Client: The target is a C40 family peptidase from Leptotrichia, possibly just one domain, and the binder is a nanobody.

Target: MTSSGAASTAVRDQIISFAQTKLGSPYVWGATGPNTFDCSGFVGYVFKKAANVSLPRVSSSQATFKPRISSMNMTKGDLVFFETTGKGRISHVGIYMGNRQFIHASSGSRRVTVSSLDSNFYNKTFRWAINPFSS

Starting nanobody: DVQLVESGGGLVQAGGSLGLSCAASGTISRILQMGWYRQAPGKQREMVATSASDGTIAYADSAKGRFTISRDNAKNTVYLQMNSLKPEDTAVYYCNYVLRIAPEEYREYWGQGTQVTVSS

Modelled complex:
């Protein structure tokens, strides 16, 4: 297991590849897979199945699973976190794919989809990222 | 309304063990997750362990292999057994419950914290 945030490119590619097999899966609040997901359930399922990593169930806990990193230091397979409710706490999570894109189960789109960190909504609601493989 | 009370903190020598508990009282709706966090002076509060109602358990790297989270649903109580304690485990430990309060809404509750001090 890497301790520096340089988990092998293969593991990170595996996470992204597996996540992409779930594109279009319906968003269902409280769902954790294999066929329907909420935002944190999707991330938890992908990391458990593709990397045997057990993440906390809720996005606010996932966001504190590892130390925060700056958006300037993200690599694919990192987790990106958003505050989307206006209540001052993390409420949404996705998996960074590189090129300012992330894959997530979106309640707004009602499915697993890819979105841009540069969109107006996600740019304004982004809060921080974590490297889920750091030590 | 829900209130959480931690207990079991104290002073322990390095290498020793300590058990924490956190009991919830009041009107307890569906619990989605129970957990333990800690905060050392000058540091951010960090996750230690979580136990979700779907059976998912997660540990921070610092806790893996040394700490065990468990729960007694009949008593609405979560436990943290801490073994092989190190001075860097010194912190205030907080329990956290996440409850479903509406079909698409949950709320987090926090305890007051209990001090754990590990001497070398």
């Amino acid at each position: 297991m890497t301790s520096s945030g340089a988990a092998s490119t293969a593991v990170r590619d595996q996470i992204i590849s597996f996540a992409q097999t779930k594109l279009g899966s319906p968003y269902v609040w409280g769902a954790t897979g294999p066929n329907t997901f909420d935002c944190s359930g999707f991330v938890g399922y992908v990391f458990k199945k593709a990397a045997n990593v057990s993440l906390p169930r809720v996005s606010s806990s996932q966001a504190t699973f590892k130390p925060r990193i700056s958006s300037m230091n993200m690599t694919k397979g990192d987790l990106v976190f958003f505050e989307t409710t206006g209540k001052g706490r993390i409420s949404h999570v996705g998996i960074y794919m590189g090129n300012r894109q992330f894959i997530h189960a979106s309640s707004g789109s009602r499915r697993v989809t890819v979105s841009s960190l540069d969109s107006n909504f996600y740019n304004k609601t982004f809060r921080w990222a974590i490297n889920p493989f750091s030590s | 309304d829900v209130q959480l009370v931690e207990s079991g903190g104290g002073l322990v020598q390095a290498g020793g063990s300590l058990g924490l508990s956190c009991a919830a009282s009041g009107t307890i709706s569906r619990i989605l997750q129970m957990g333990w966090y800690r905060q050392a002076p000058g540091k951010q509060r960090e996750m230690v362990a979580t136990s979700a109602s779907d059976g998912t358990i997660a540990y921070a790297d610092s806790a893996k292999g040394r700490f065990t989270i468990s729960r007694d649903n009949a008593k609405n109580t979560v436990y943290l057994q801490m073994n092989s304690l190190k001075p860097e485990d010194t912190a205030v430990y907080y329990c956290n419950y996440v409850l479903r309060i509406a079909p698409e809404e949950y709320r987090e509750y926090w305890g007051q914290g209990t001090q754990v001090t590990v001497s070398s």

Numbering runs sequentially along each chain, without an antibody scheme. What is the site like?

Consultant: It combines loops bearing target W29, L55 to V58, K66, K87 and R89 with helical S60, S61 and F65. It offers nonpolar patches, hydrogen-bonding groups and several positive charges, which the nanobody meets with all three CDRs and some framework. Every structure and binding outcome here is a computational prediction, with nothing measured.

Client: Each trial modifies the current lead, initially the starting nanobody. Predict the consequence of R100→L with Y106→D, both in CDR3, for target engagement.

Consultant: Probably much weaker engagement. Binder R100 rests against target W29, while Y106 skims W29 and its surroundings. The variant has no reliable placement. Both mutations shrink side chains near that tryptophan and make the loop more negative, but their effects can't be separated.

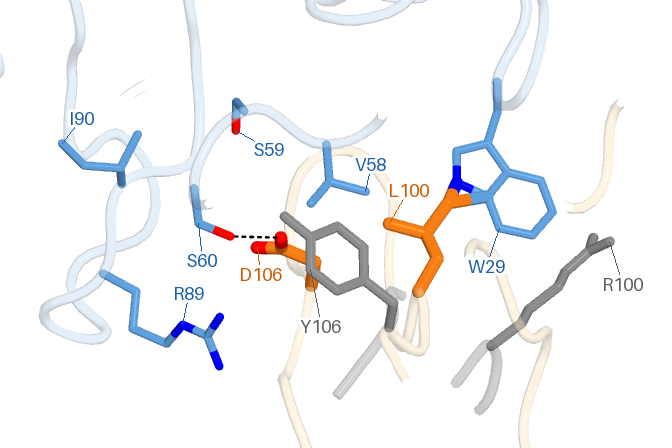
R100→L and Y106→D near target W29, V58 and R89, with old side chains gray, new ones orange and target residues blue. Only one of the repeated predictions is pictured each time, with dashes for its possible hydrogen bonds; the text goes by what most predictions agree on, which may be fewer bonds.

Client: Would L32→I, in CDR1, be a gain or a loss for binding?

Consultant: A predicted gain, so it enters the current lead. The leucine lies against target W29, whereas isoleucine only grazes target R57 and V58. Elsewhere, binder Q33 gains packing with V58, and the backbone of binder Y106 hydrogen-bonds to target R89. The benefit may therefore come from how the neighbors settle.

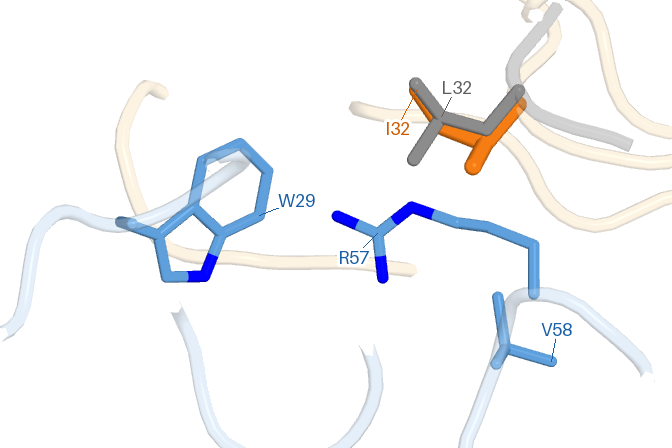
L32→I beside target W29, R57 and V58.

Client: Does T50→P in CDR2, with P103→D in CDR3, do anything to binding?

Consultant: Yes, it is predicted to weaken it greatly. Binder T50 sits against target P56, and P103 brushes target W29. Afterward the complex is uncertain. Adding one proline and removing another could reshape the backbone in both places.

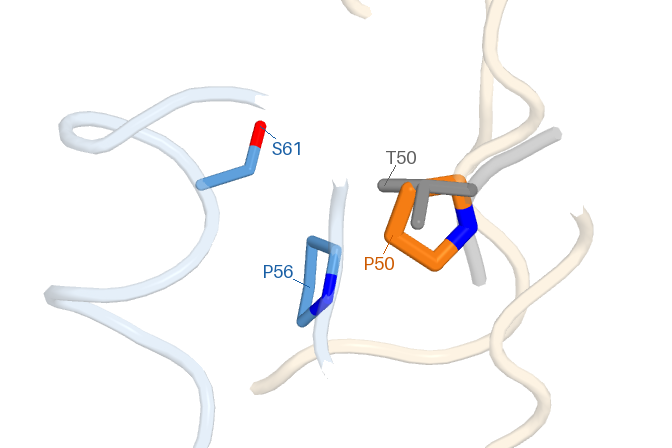
T50→P with target P56 and S61.

Client: What should Y106→I alone do to engagement?

Consultant: Probably weaken it sharply. In the current lead, this tyrosine lies against target W29 and its backbone bonds to target R89. Isoleucine yields no dependable binding arrangement. Being greasy is apparently insufficient here, and its branched shape may fit this loop poorly.

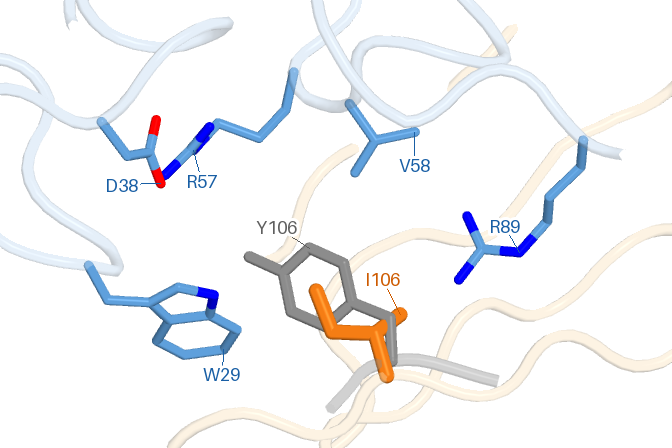
Y106→I overlaid on the earlier design's pose, near target W29, V58 and R89.

Client: Is D54→Q with I57→V, both in CDR2, a gain or a loss?

Consultant: A large predicted loss, with the docking left unresolved. Binder D54 only brushes target T32 and R57, and binder I57 grazes target S54. Such light contacts explain little, though removing a negative charge near an arginine could contribute.

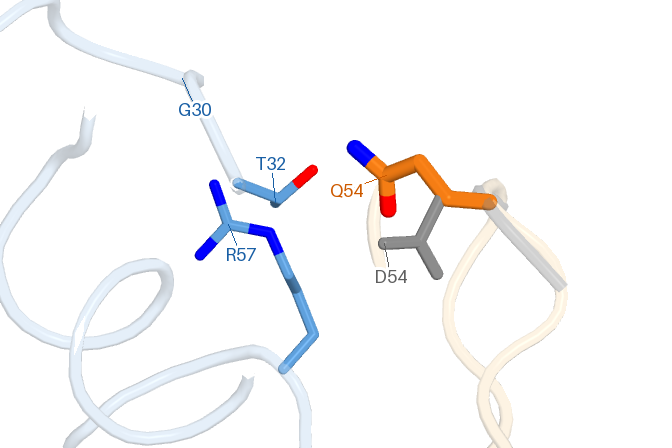
D54→Q overlaid on the earlier design's pose, near target T32 and R57.

Client: Does Q33→W in CDR1, with E108→Y in CDR3, affect binding?

Consultant: Yes, modelled binding is far weaker, with no settled complex. Binder Q33 hydrogen-bonds to target S61 and the backbone of R57 and V58. Binder E108 bonds to target S60 and forms a salt bridge with R89. Bulky aromatics could disrupt either set of polar contacts.

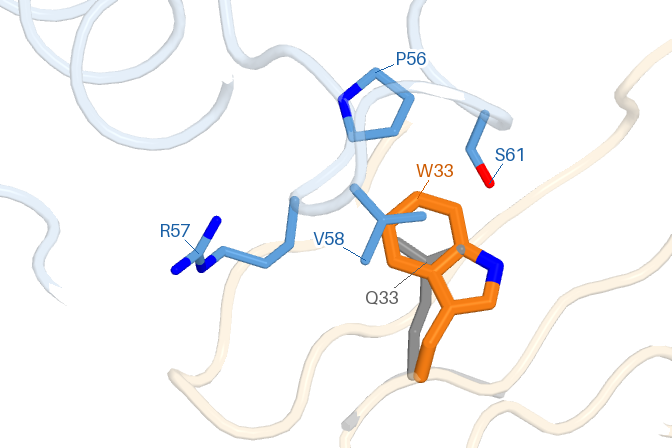
Q33→W overlaid on the earlier design's pose, beside target R57, V58 and S61.

Client: Predict the consequence of Q33→M by itself.

Consultant: Probably much weaker engagement, as the nanobody finds no trustworthy position. Methionine is about glutamine's size and could still lean on target V58, but it can't replace the hydrogen bonds to the target backbone and S61. That suggests the polar tip is what matters.

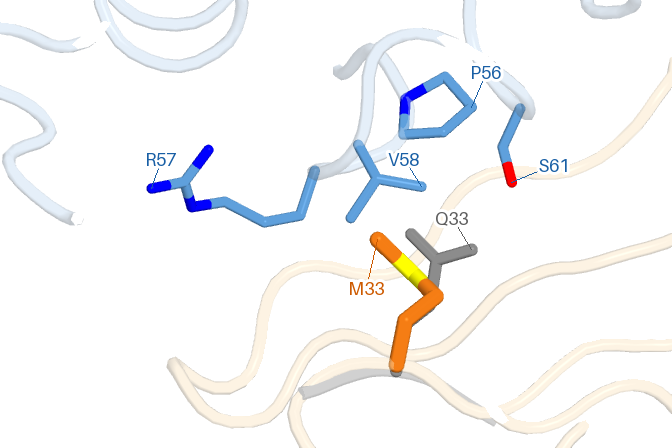
Q33→M overlaid on the earlier design's pose, beside target R57, V58 and S61.

Client: Would D54→G, V98→G and Y106→N together be a gain or a loss?

Consultant: A heavy loss in the predictions, leaving no clear complex. Binder V98, in CDR3, covers target V58, Y106 contacts target W29, and D54 lies lightly by target R57. The mutations strip away nonpolar surface, and two glycines may loosen the loops.

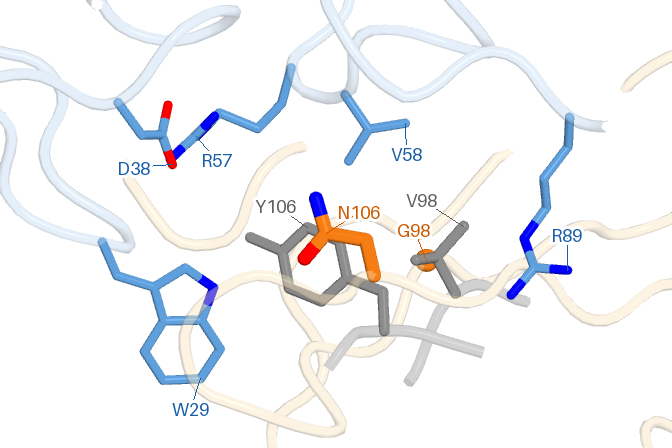
V98→G and Y106→N near target W29, V58 and R89.

Client: Do R30→N in CDR1, R100→E and Y106→A change binding at all?

Consultant: Yes, they are expected to weaken it severely, and the placement becomes unreliable. Binder R30 makes no lasting contact, but R100 and Y106 both rest on target W29. Reversing one's charge while truncating the other plausibly leaves that ring poorly covered.

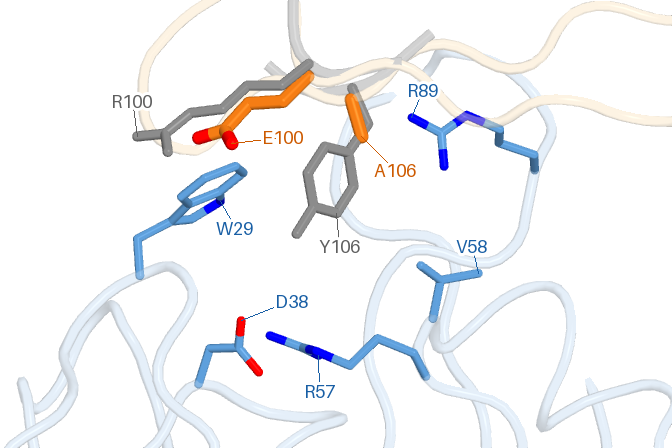
R100→E and Y106→A overlaid on the earlier design's pose, near target W29 and R89.

Client: What follows for engagement from Q33→W, E104→L and Y106→E?

Consultant: Probably a steep drop, without a credible binding geometry. Binder E104, in CDR3, and Y106 both contact target W29, while Q33 supplies the hydrogen bonds around target V58. Losing those bonds could be enough, so this says little about the other two mutations.

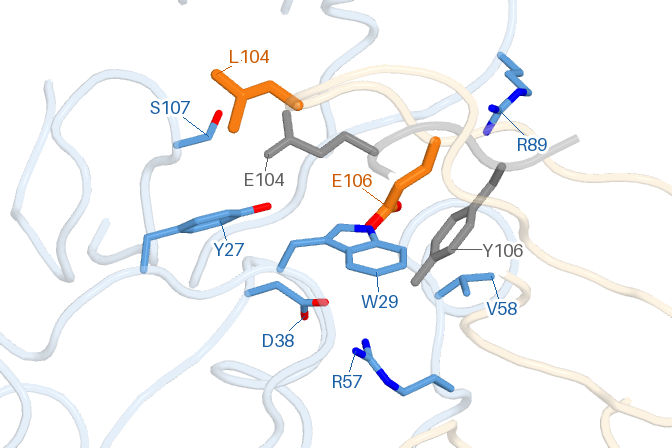
E104→L and Y106→E near target Y27, W29 and R89.

Client: Gain or loss for Y59→I, in CDR2?

Consultant: A predicted loss. Both side chains only graze target F65, but binder Q33 loses its packing with target V58, and Y106 its backbone bond to target R89. The tyrosine may help indirectly, by supporting the nanobody's shape.

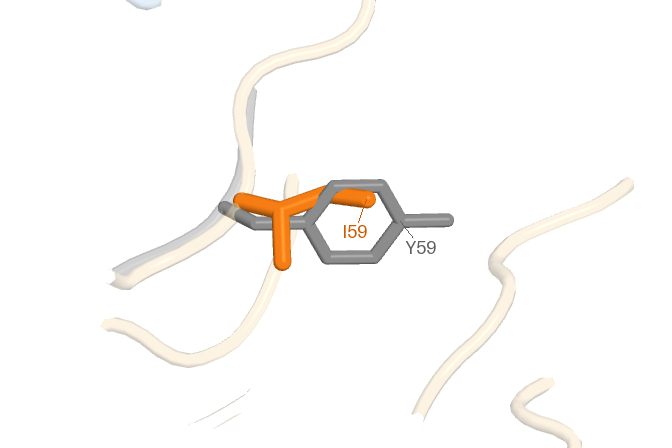
Y59→I, with no target residue close enough to be drawn.

Client: Does I32→F do anything to binding?

Consultant: Yes, it weakens predicted binding. Phenylalanine presses against target R57 and V58, which isoleucine merely brushes. The added contact doesn't explain the decline, though a rigid ring may be awkward beside binder Q33.

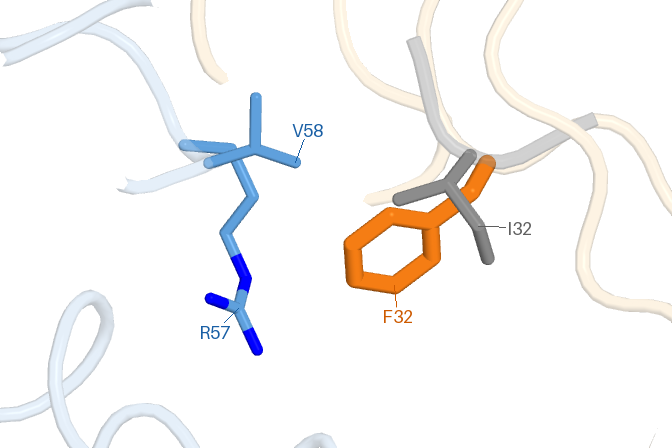
I32→F beside target R57 and V58.

Client: Predict the effect of I32→A, P103→T and Y106→Q.

Consultant: Probably far weaker engagement, with no firm placement. Binder I32 lightly touches target R57 and V58, P103 skims target W29, and Y106 lies against that ring. Lost bulk and a more flexible CDR3 are both possible causes.

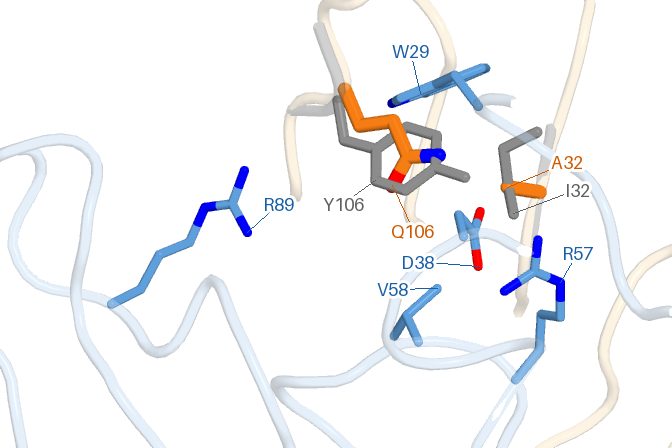
I32→A and Y106→Q overlaid on the earlier design's pose, near target W29, R57 and V58.

Client: Would Q33→E with V98→I be a gain or a loss?

Consultant: A computed gain, and both join I32 in the current lead. Glutamate keeps glutamine's shape and its hydrogen bonds to target R57, V58 and S61, while isoleucine offers V58 a slightly larger nonpolar partner. Binder framework Y37 shifts its hydrogen bond from target S61 to T64, and binder D54 now lies against target R57, although binder E108 loses target S60. Negative charge may suit this basic site, but neither mutation can take sole credit.

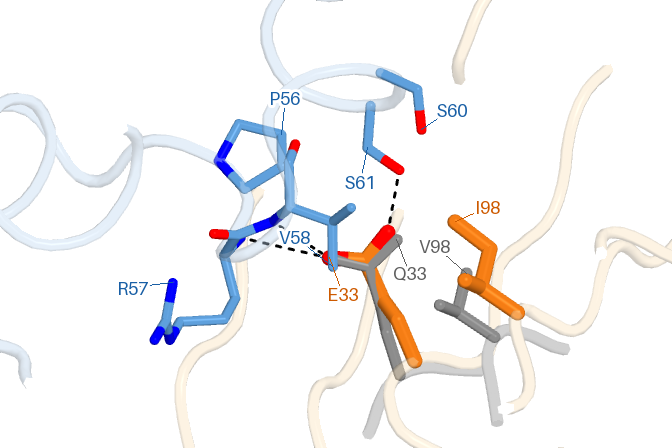
Q33→E and V98→I beside target R57, V58 and S61.

Client: Does combining R30→K, Y106→E and E108→D affect binding?

Consultant: Yes, it strengthens modelled binding, and all three pass into the current lead. Binder K30, like the arginine, has no stable target contact, and D108 preserves the salt bridge to target R89. E106 gives up tyrosine's packing on target W29 and V58, only skimming W29 and R89. Attraction to that arginine might compensate, but the contacts don't settle it. Evidently the tyrosine is replaceable in this background.

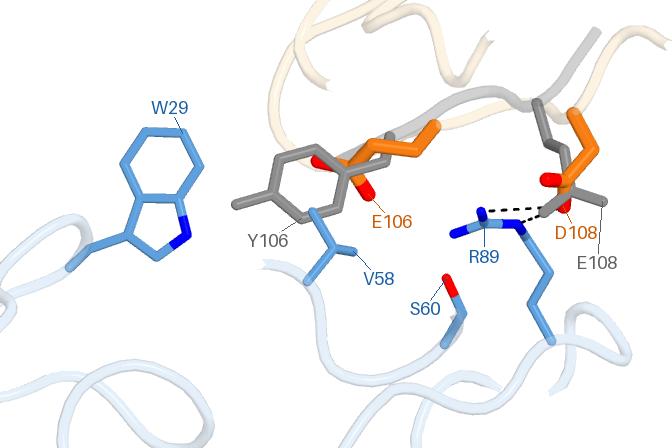
Y106→E and E108→D near target W29, S60 and R89.

Client: What is the expected consequence of I98→Q?

Consultant: Probably much weaker engagement. Glutamine still touches target V58 and adds hydrogen bonds to target S60 and R89, while binder I32 moves against V58. However, binder D54 and T56 lose their packing on target R57. A polar group beside the valine may cost more than its bonds repay.

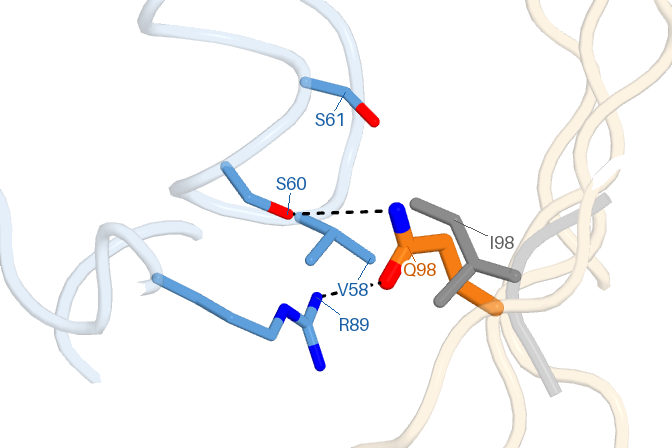
I98→Q among target V58, S60 and R89.

Client: Is E33→K with E106→L a gain or a loss?

Consultant: A large predicted loss, with no convincing complex. Lysine can't accept the hydrogen bonds that binder E33 makes, and it brings positive charge near target R57. Leucine also removes an acid that sits loosely by target R89, so either mutation could contribute.

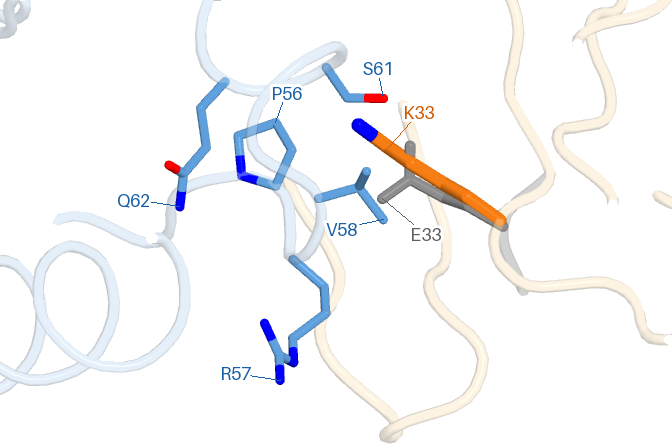
E33→K overlaid on the earlier design's pose, beside target R57, V58 and S61.

Client: Does Y59→G with D108→T do anything to binding?

Consultant: Yes, it is predicted to weaken it greatly. Binder T108 only grazes target R89, so the salt bridge is gone. G59 remains marginally near target F65, and binder I32 gains contact with target V58. The lost charge pair is a plausible cause, but replacing Y59 is also unfavorable on its own, as the isoleucine variant shows.

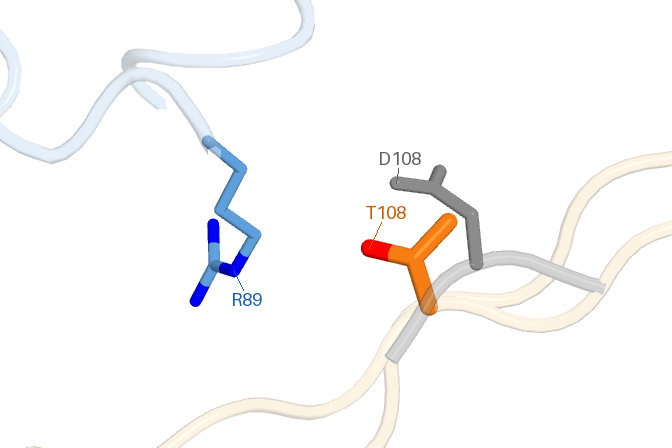
D108→T beside target R89.

Client: Which design comes out best overall?

Consultant: The one carrying R30→K, L32→I, Q33→E, V98→I, Y106→E and E108→D. Its predicted binding is far better than the starting nanobody's, and its interface is modelled with confidence.

Final nanobody: DVQLVESGGGLVQAGGSLGLSCAASGTISKIIEMGWYRQAPGKQREMVATSASDGTIAYADSAKGRFTISRDNAKNTVYLQMNSLKPEDTAVYYCNYILRIAPEEERDYWGQGTQVTVSS

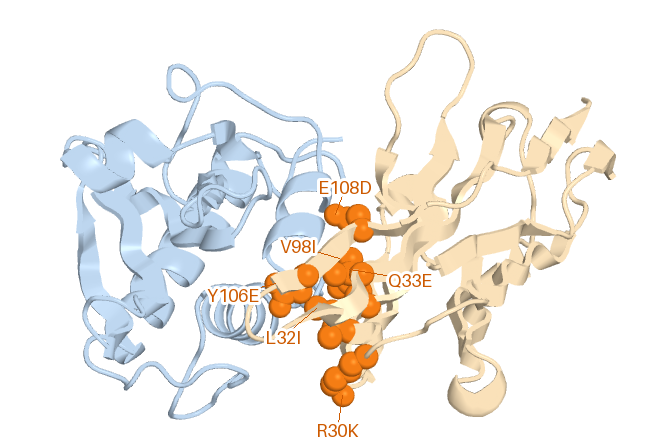
The whole final complex, with the target pale blue, the binder pale orange and side chains that differ from the start as orange spheres.

Client: So what does this target want from a binder?

Consultant: The predictions favor a glutamine-sized hydrogen-bond acceptor at binder position 33, facing target S61 and the backbone of R57 and V58. Next to it, they favor a branched nonpolar residue at 98, covering V58, and isoleucine over leucine or phenylalanine at 32.

Around that center, the favored design pairs acids with the target's positive charges: binder D54 with R57, D61 with K66, E105 with K87 and D108 with R89. Binder R100 covers target W29, binder T50, A52, T56 and A58 line the target's L55 to R57 stretch, and framework Y37 and M47 meet target T64 and F65. Most of these roles are never tested singly. Binder position 106 seems to depend on context, with tyrosine beating isoleucine and glutamate working alongside the other final mutations.

The predictions argue against nonpolar, bulky or positive residues at binder 33, a polar one at 98, removing the acid at 108 and replacing Y59. They also caution against choosing a mutation just because it adds contacts, since F32 and Q98 both do so and still lower predicted binding.